The target is a bacteriophage-related protein from Pseudomonadota.

Target sequence: MLQEQKRAGEFLIAEGNGSLSRENIVIASGSGALVAGTVLGKVTASGEYGPYDNDDTTTGLGAAAGILYAPVDATSAATAAVLIARHAEVDGDLLTGLDATGTADLAALQIIVR

Starting binder, a nanobody numbered sequentially along its chain: EVQLVESGGGVVQPGGSLRLSCAASGFDISSFGLYWYRQAAGIERELIASIDARGSTKYVDSVKGRFTISRDNSENTMYLQMNSLRAEDTGLYYCTAARFISKGKRKRYIEYWGQGTLVTVSS

Predicted complex (target, then binder):
């Protein structure tokens, strides 16, 4: 089955004021090619973002911190990106890497997964 | 055993220079992103410089033009050249190495930390 490429913000059902809900971030080098709607965690030490990993208990990536707005390729270098950080309603079927723990983390940020 | 060891800290006058080293053992730094942090008394640790596996560097504004991060993969060591030192640069300096590794179908982020080396810029 071919997977269609997700468009920027396609997962958004509703969003508060975009200047309040979105943040400019840096995706850590080595994160790979990430699609729009990828659930991201924040590395505590560097402040860089990478794929949410619920099994991570040490770096900070084990807590979902937002959702990648548009596709990026951070395979070889740290890369600028846009994060949906708060105050949004999103379509869970269009998210990548979401689990029940991540859904609760996002809800604490007022990001409601439908 | 994985280890990062910082060295080269010491007491220096304002305007002086120091070169910090971070020697790695137990792993090869060539595929890692490398970072320097500093922590002044009573303040949160801050990232000040980074260099990725391809050699691309980034600095915070307060050190740009004065500090240079570098890596020597053949010696398994990274460096921070600190010039034009100021009293505000006093603090404990830490190096880290970090990368993603594959674990099954997922990537996991690995972080290694040094113990820190003290830099004192006396006025």
């Amino acid at each position: 089955m071919l997977q269609e490429q997700k468009r920027a913000g396609e997962f958004l059902i509703a969003e508060g004021n975009g200047s309040l809900s979105r943040e400019n971030i840096v995706i850590a080098s080595g994160s790979g090619a990430l699609v729009a709607g990828t659930v991201l965690g924040k590395v505590t030490a560097s402040g860089e973002y990478g794929p949410y990993d619920n099994d991570d208990t040490t770096t900070g990536l084990g807590a979902a911190a937002g959702i990648l707005y548009a596709p990026v390729d951070a395979t070889s270098a740290a890369t600028a990106a846009v994060l949906i950080a708060r105050h949004a309603e999103v379509d869970g079927d269009l998210l990548t890497g979401l689990d029940a723990t991540g859904t609760a983390d996002l809800a604490a940020l007022q990001i409601i997964v439908r | 055993e994985v280890q990062l060891v910082e060295s080269g800290g010491g007491v220096v006058q304002p305007g002086g220079s120091l070169r910090l080293s971070c020697a790695a053992s137990g792993f090869d730094i060539s595929s890692f992103g490398l970072y320097w942090y500093r922590q002044a008394a009573g303040i949160e640790r801050e990232l000040i410089a980074s260099i990725d596996a391809r050699g691309s560097t980034k600095y915070v504004d307060s050190v740009k033009g004065r500090f240079t991060i570098s890596r020597d993969n053949s010696e398994n060591t990274m460096y921070l050249q600190m010039n034009s030192l100021r009293a505000e640069d006093t603090g404990l300096y830490y190096c880290t190495a970090a990368r993603f590794i594959s674990k099954g179908k997922r990537k996991r982020y690995i972080e290694y930390w040094g113990q820190g080396t003290l830099v004192t810029v006396s006025s």

All structures and binding effects here are computed predictions, and none is an experimental measurement.

Problem: The first step is Y35F. In the binder's CDR1, Y35 forms a hydrogen bond with target E48. Is Y35F deleterious to binding of the target?

Solution: Yes, it is predicted to be deleterious, and the variant has no reliable bound pose. Phenylalanine keeps the ring but lacks the hydroxyl, so the lost bond to E48 is the likely cause. The starting design remains the parent sequence, the best so far and the basis for the next step.

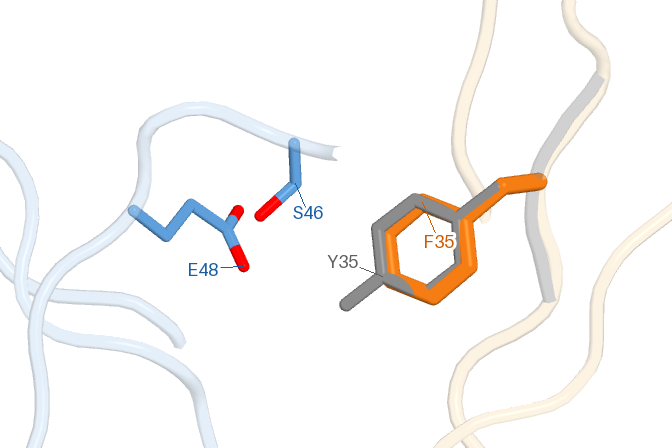
Y35F is overlaid on the parent pose near target S46 and E48, with the old side chain gray, the new one orange and target residues blue. Throughout, dashed lines are the polar contacts of just the one model drawn; the text counts only contacts that most of the models share.

Problem: In CDR3, binder F100 rests against target G30, S31, P51 and L61. Assess whether the F100W variant is likely to gain or lose affinity for the target.

Solution: It is likely to lose affinity, according to the prediction, and F100 stays. The new contacts are uncertain. Tryptophan is also aromatic, but its larger double ring may not fit a surface that suits phenylalanine.

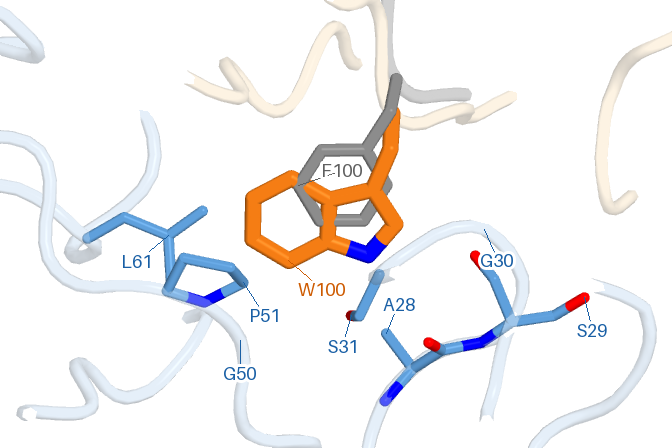
F100W is overlaid on the parent pose among target G30, S31, P51 and L61.

Problem: Binder K58, in CDR2, only grazes target A78. Would the K58E variant hurt the binder's grip on the target?

Solution: Yes, it is expected to weaken binding, so the change is dropped. No dependable complex emerges. The change reverses a charge, but so faint a contact does not explain the loss.

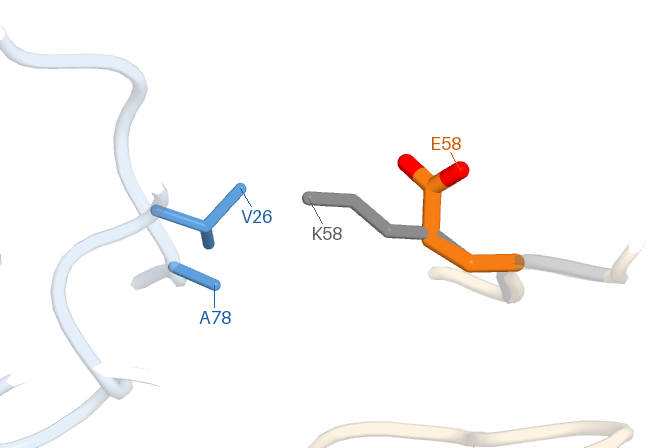
K58E is overlaid on the parent pose near target V26 and A78.

Problem: Binder R106, in CDR3, lightly touches target D53 and D55. Does R106Y compromise recognition of the target?

Solution: Yes, predicted recognition is compromised, and R106 is kept. The variant cannot be placed with confidence. Arginine can attract aspartates even without close contact, and a neutral tyrosine probably gives up that attraction.

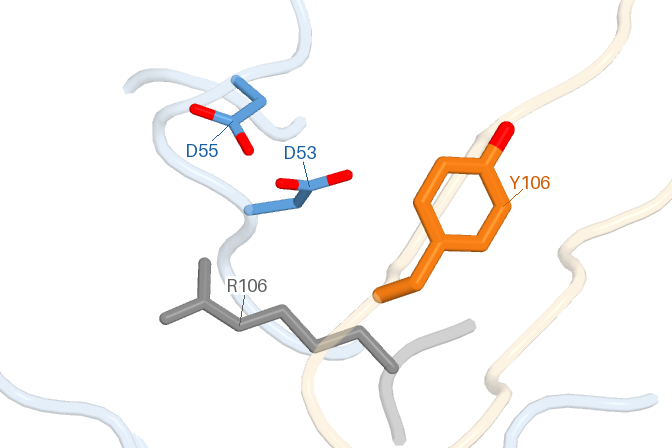
R106Y is overlaid on the parent pose beside target D53 and D55.

Problem: F100N puts a small amide in place of the binder ring that covers target G30, S31, P51 and L61. Predict the outcome of F100N on complex formation with the target.

Solution: Complex formation is predicted to be disfavoured, and the parent sequence stands. No clear pose results. Asparagine is probably too short and polar to cover proline and leucine. Together with the tryptophan result, this suggests that both size and nonpolar character matter here.

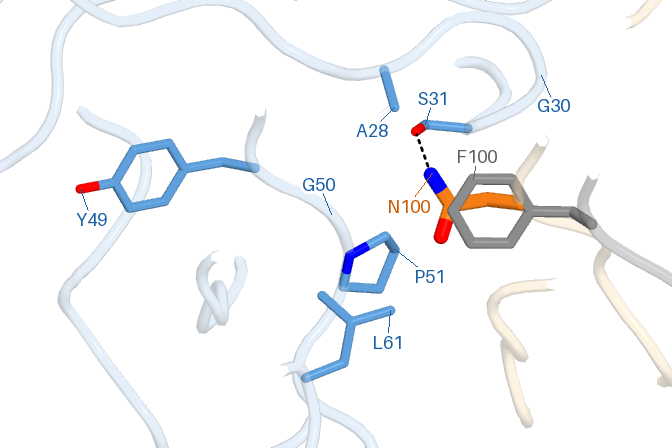
F100N is shown with target G30, S31, P51 and L61.

Problem: Binder A53, in CDR2, makes no consistent contact with the target. Is A53P deleterious to binding?

Solution: No; it is predicted to be advantageous, and A53P joins the parent sequence. The proline only brushes target S29 and S76, but contacts appear elsewhere: binder Y35 now lies against target S46 and E48, and binder R106 forms a salt bridge with target D53. Proline restricts the backbone, so it may hold CDR2 in a shape that seats the whole binder better.

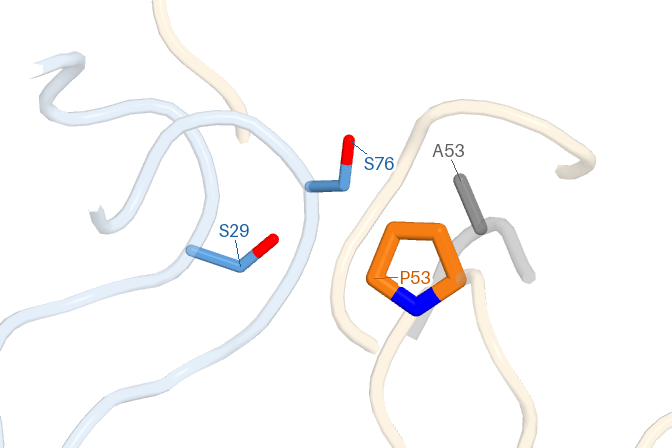
A53P is shown near target S29 and S76.

Problem: This step is P53V+R106Y+Y109L. Binder P53 brushes target S29 and S76, R106 pairs with target D53, and Y109 in CDR3 lies across target V43, T59 and L61. Assess whether the variant is likely to gain or lose affinity.

Solution: It is predicted to lose a great deal of affinity and is set aside. It has no trustworthy pose. A backbone restraint, a salt bridge and a broad aromatic surface disappear together, so the loss cannot be assigned to any one change.

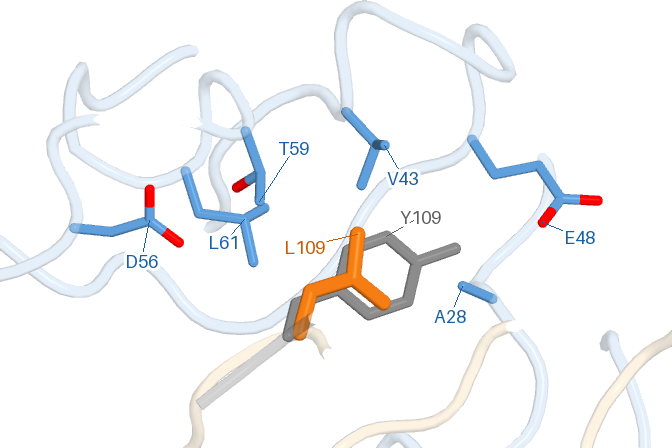
Y109L is shown with target V43, T59 and L61.

Problem: In the current parent sequence, binder K58 leans on target V26. Would the K58W variant hurt the binder's grip on the target?

Solution: Yes, it would greatly weaken modelled binding, and lysine stays. The bound arrangement is unresolved. Although valine might seem a good partner for tryptophan, the rigid ring may need more room than the slender, flexible lysine does.

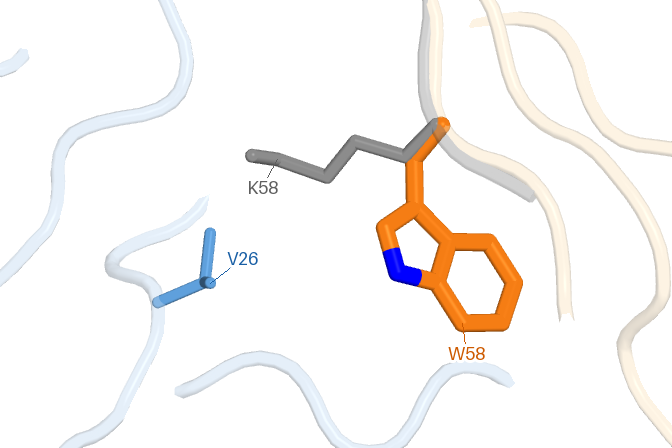
K58W is overlaid on the parent pose beside target V26.

Problem: Binder P53 sits lightly against target S29 and S76, K107 in CDR3 hydrogen-bonds to the backbone of target G30, and Y109 covers target V43, T59 and L61. Does P53S+K107I+Y109T compromise recognition of the target?

Solution: Yes, recognition is predicted to be severely compromised, and none of the changes is kept. No convincing complex forms. Isoleucine's side chain cannot donate a hydrogen bond, threonine covers less surface than tyrosine, and serine is more flexible than proline. Any of these could contribute.

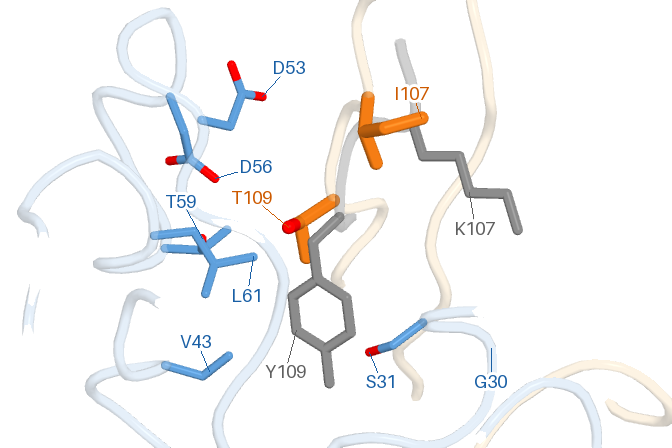
K107I and Y109T are overlaid on the parent pose near target G30, V43, T59 and L61.

Problem: Binder D52, in CDR2, hydrogen-bonds to the backbone of target A78. Predict the outcome of D52G on complex formation.

Solution: Complex formation is predicted to be strongly disfavoured, so the parent sequence is unchanged. The variant's placement is uncertain. Glycine leaves no side chain to meet this target loop, and it may also loosen CDR2.

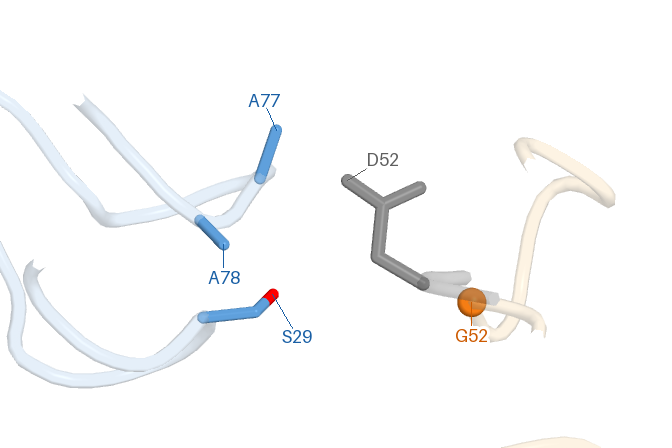
D52G is shown with target S29, A77 and A78.

Problem: Binder D52 bonds to the backbone of target A78, P53 grazes target S29 and S76, and E111 in CDR3 rests on target T59. Is D52L+P53L+E111Q deleterious to binding of the target?

Solution: Yes, it is predicted to be highly deleterious and is discarded. There is no reliable pose to inspect. The adjacent leucines remove a hydrogen-bonding group and the proline restraint, a plausible cost, but their effects cannot be separated from the loss of charge at binder position 111.

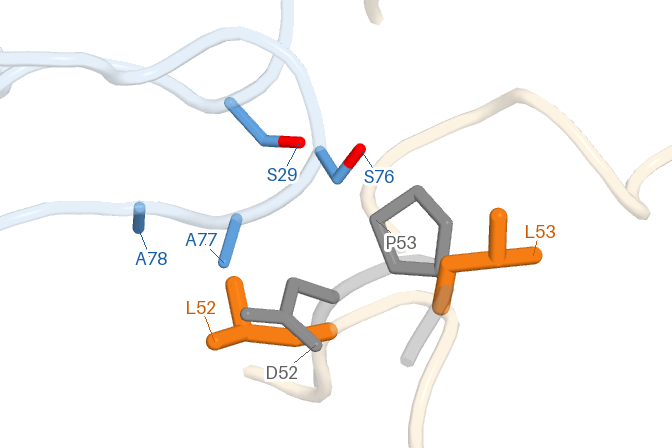
D52L and P53L are overlaid on the parent pose near target S29, S76, A77 and A78.

Problem: Binder R108, in CDR3, makes a salt bridge with target D53. Assess whether the R108N variant is likely to gain or lose affinity for the target.

Solution: A large loss of affinity is expected, and R108 is retained. The new contacts cannot be established. Asparagine is shorter and uncharged, so it probably loses both the reach and the attraction that suit this acidic patch.

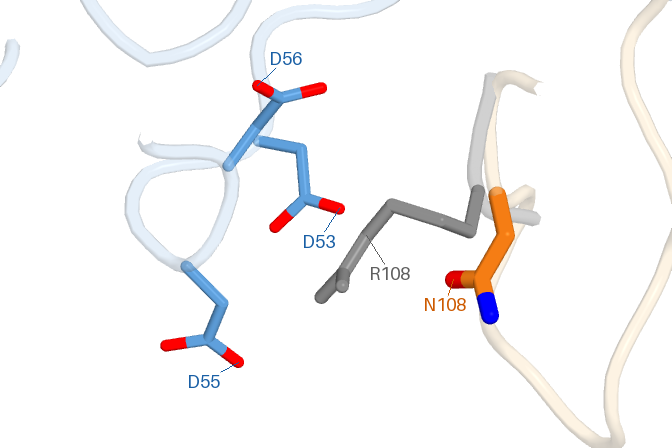
R108N is shown beside target D53, D55 and D56.

Problem: Binder R54, in CDR2, lies against target S76. Would the R54D variant hurt the binder's grip on the target?

Solution: No, it would greatly improve the predicted grip, and R54D enters the parent sequence alongside A53P. The aspartate makes only glancing contact with target S76 and A77, which does not explain so large a gain. A shorter side chain, or the reversed charge, may be easier to accommodate beside this loop.

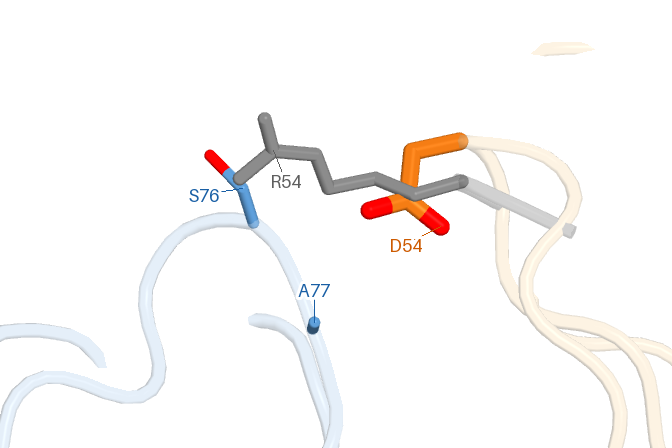
R54D is shown with target S76 and A77.

Problem: In the new parent sequence, binder F100 still sits on target G30, S31, P51 and L61. Does F100Q compromise recognition of the target?

Solution: Yes, computed recognition is badly compromised, and phenylalanine stays. The variant finds no well-defined pose. Glutamine reaches further than asparagine, but its polar, flexible side chain is probably still a poor substitute for a flat hydrophobic ring.

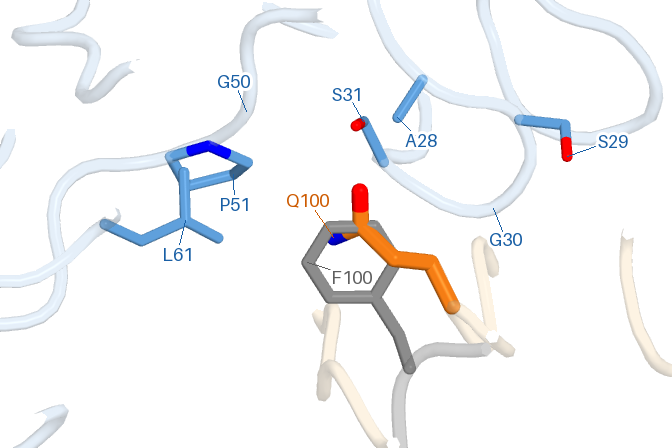
F100Q is overlaid on the parent pose among target G30, S31, P51 and L61.

Problem: Binder D52 presses on target A77 and bonds to the backbone of A78. Binder D54 skims target S76 and A77, while F100 covers target G30, S31, P51 and L61. Predict the outcome of D52E+D54A+F100T on complex formation.

Solution: Complex formation is predicted to be heavily disfavoured, and the parent sequence holds. No dependable structure results. Losing the F100 ring is a reasonable suspect, given the single changes at that position, but the two CDR2 changes could also matter.

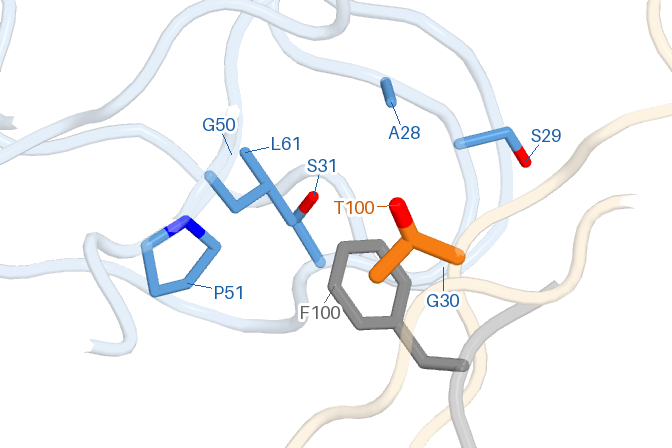
F100T is shown with target G30, S31, P51 and L61.

Problem: Binder R108 now makes only light contact with target D53, D55 and D56. Is R108Y deleterious to binding of the target?

Solution: Yes, it is predicted to be very deleterious, so arginine remains. The variant has no clear binding mode. Tyrosine and asparagine differ widely in size, yet both are neutral and both fare poorly. This suggests that positive charge near the aspartates matters even without a steady salt bridge.

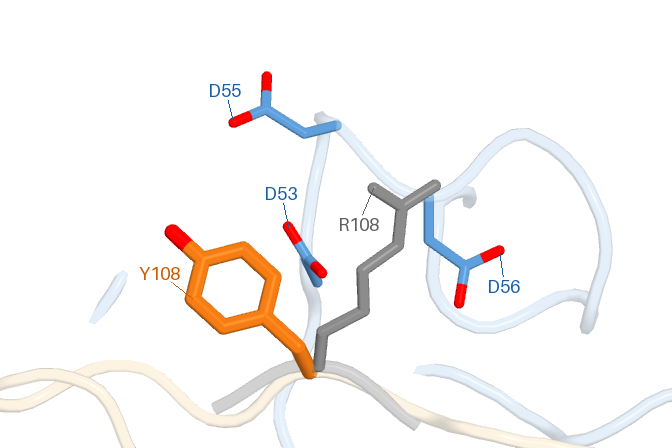
R108Y is overlaid on the parent pose beside target D53, D55 and D56.

Problem: Binder G33 in CDR1 and T57 in CDR2 have no consistent target contacts, while D52 touches target A77 and bonds to the backbone of A78. Assess whether the G33A+D52Y+T57S variant is likely to gain or lose affinity.

Solution: It is predicted to gain affinity, and all three changes pass into the parent sequence. Binder Y52 lies against target S29, A77 and A78 and hydrogen-bonds to target E48. Binder A33 just reaches target S29, and S57 makes no steady contact. Elsewhere, binder D54 settles against target S76 with a hydrogen bond between their backbones, and binder F100 extends its contact to target S29.

Tyrosine offers a broad ring and a hydrogen-bonding tip, which may more than repay the lost bond to A78. None of the changes is tested alone, however, so the gain belongs to the set.

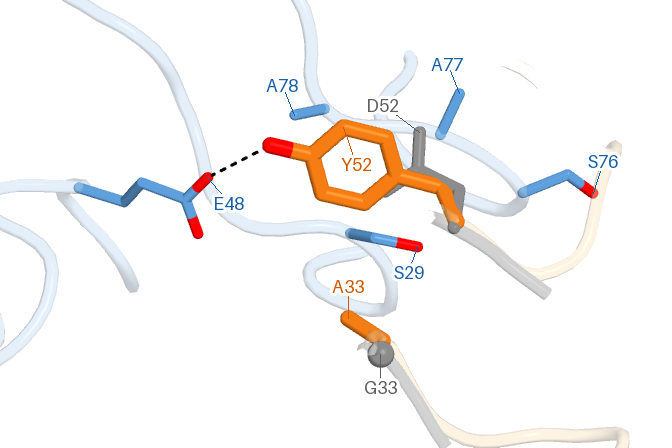
D52Y and G33A are shown with target S29, E48, S76, A77 and A78.

Problem: Binder K58 now only brushes target V26 and A78. Would the K58D variant hurt the binder's grip on the target?

Solution: No, predicted binding should hold about steady, and with no clear gain K58 is kept. The aspartate makes no lasting target contact, suggesting that lysine's light touches add little in this parent sequence. The contacts do not explain why the similar K58E is costly in the starting design.

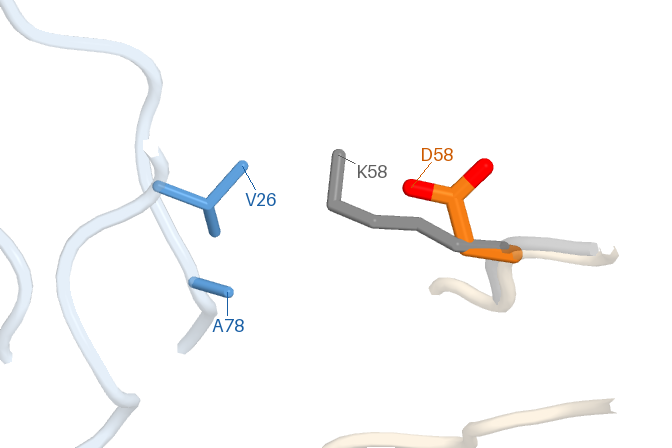
K58D is shown near target V26 and A78.

The best design overall carries G33A+D52Y+A53P+R54D+T57S. It is predicted to bind far better than the start, and its interface is modelled with confidence.

Final sequence: EVQLVESGGGVVQPGGSLRLSCAASGFDISSFALYWYRQAAGIERELIASIYPDGSSKYVDSVKGRFTISRDNSENTMYLQMNSLRAEDTGLYYCTAARFISKGKRKRYIEYWGQGTLVTVSS

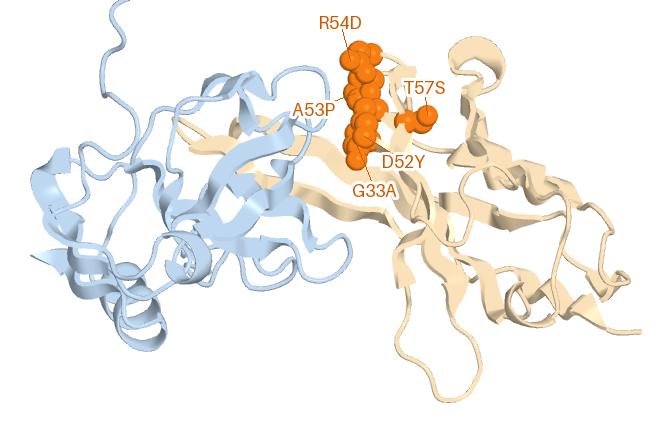
The whole final complex is shown with the target pale blue, the binder pale orange and the side chains that differ from the start as orange spheres.

The predictions favour a binder that combines aromatic packing with well-placed hydrogen bonds. In CDR3, they favour phenylalanine at position 100, against target S29, G30, S31, P51 and L61, over larger or polar replacements. In CDR1, they favour tyrosine at 35, whose hydroxyl can bond to target E48. In CDR2, they favour proline at 53 and aspartate at 54 beside target S76, along with a tyrosine at 52 that also reaches target E48, at least when binder A33 and S57 accompany it.

The modelled interface also uses binder Y109 on target V43, T59 and L61, binder K107 at the backbone of target G30, and binder E111 on target T59. Framework residues Y37, L47 and W113 meet the target loop containing A45 and S46. None of these binder positions is varied alone, so their requirements are less certain.

The predictions argue against removing the binder's arginines at 106 and 108 near the target's aspartates, even when their contacts look slight. They also argue against glycine at 52 and tryptophan at 58, while the cost of an acidic residue at 58 appears to depend on the side chain or the surrounding sequence.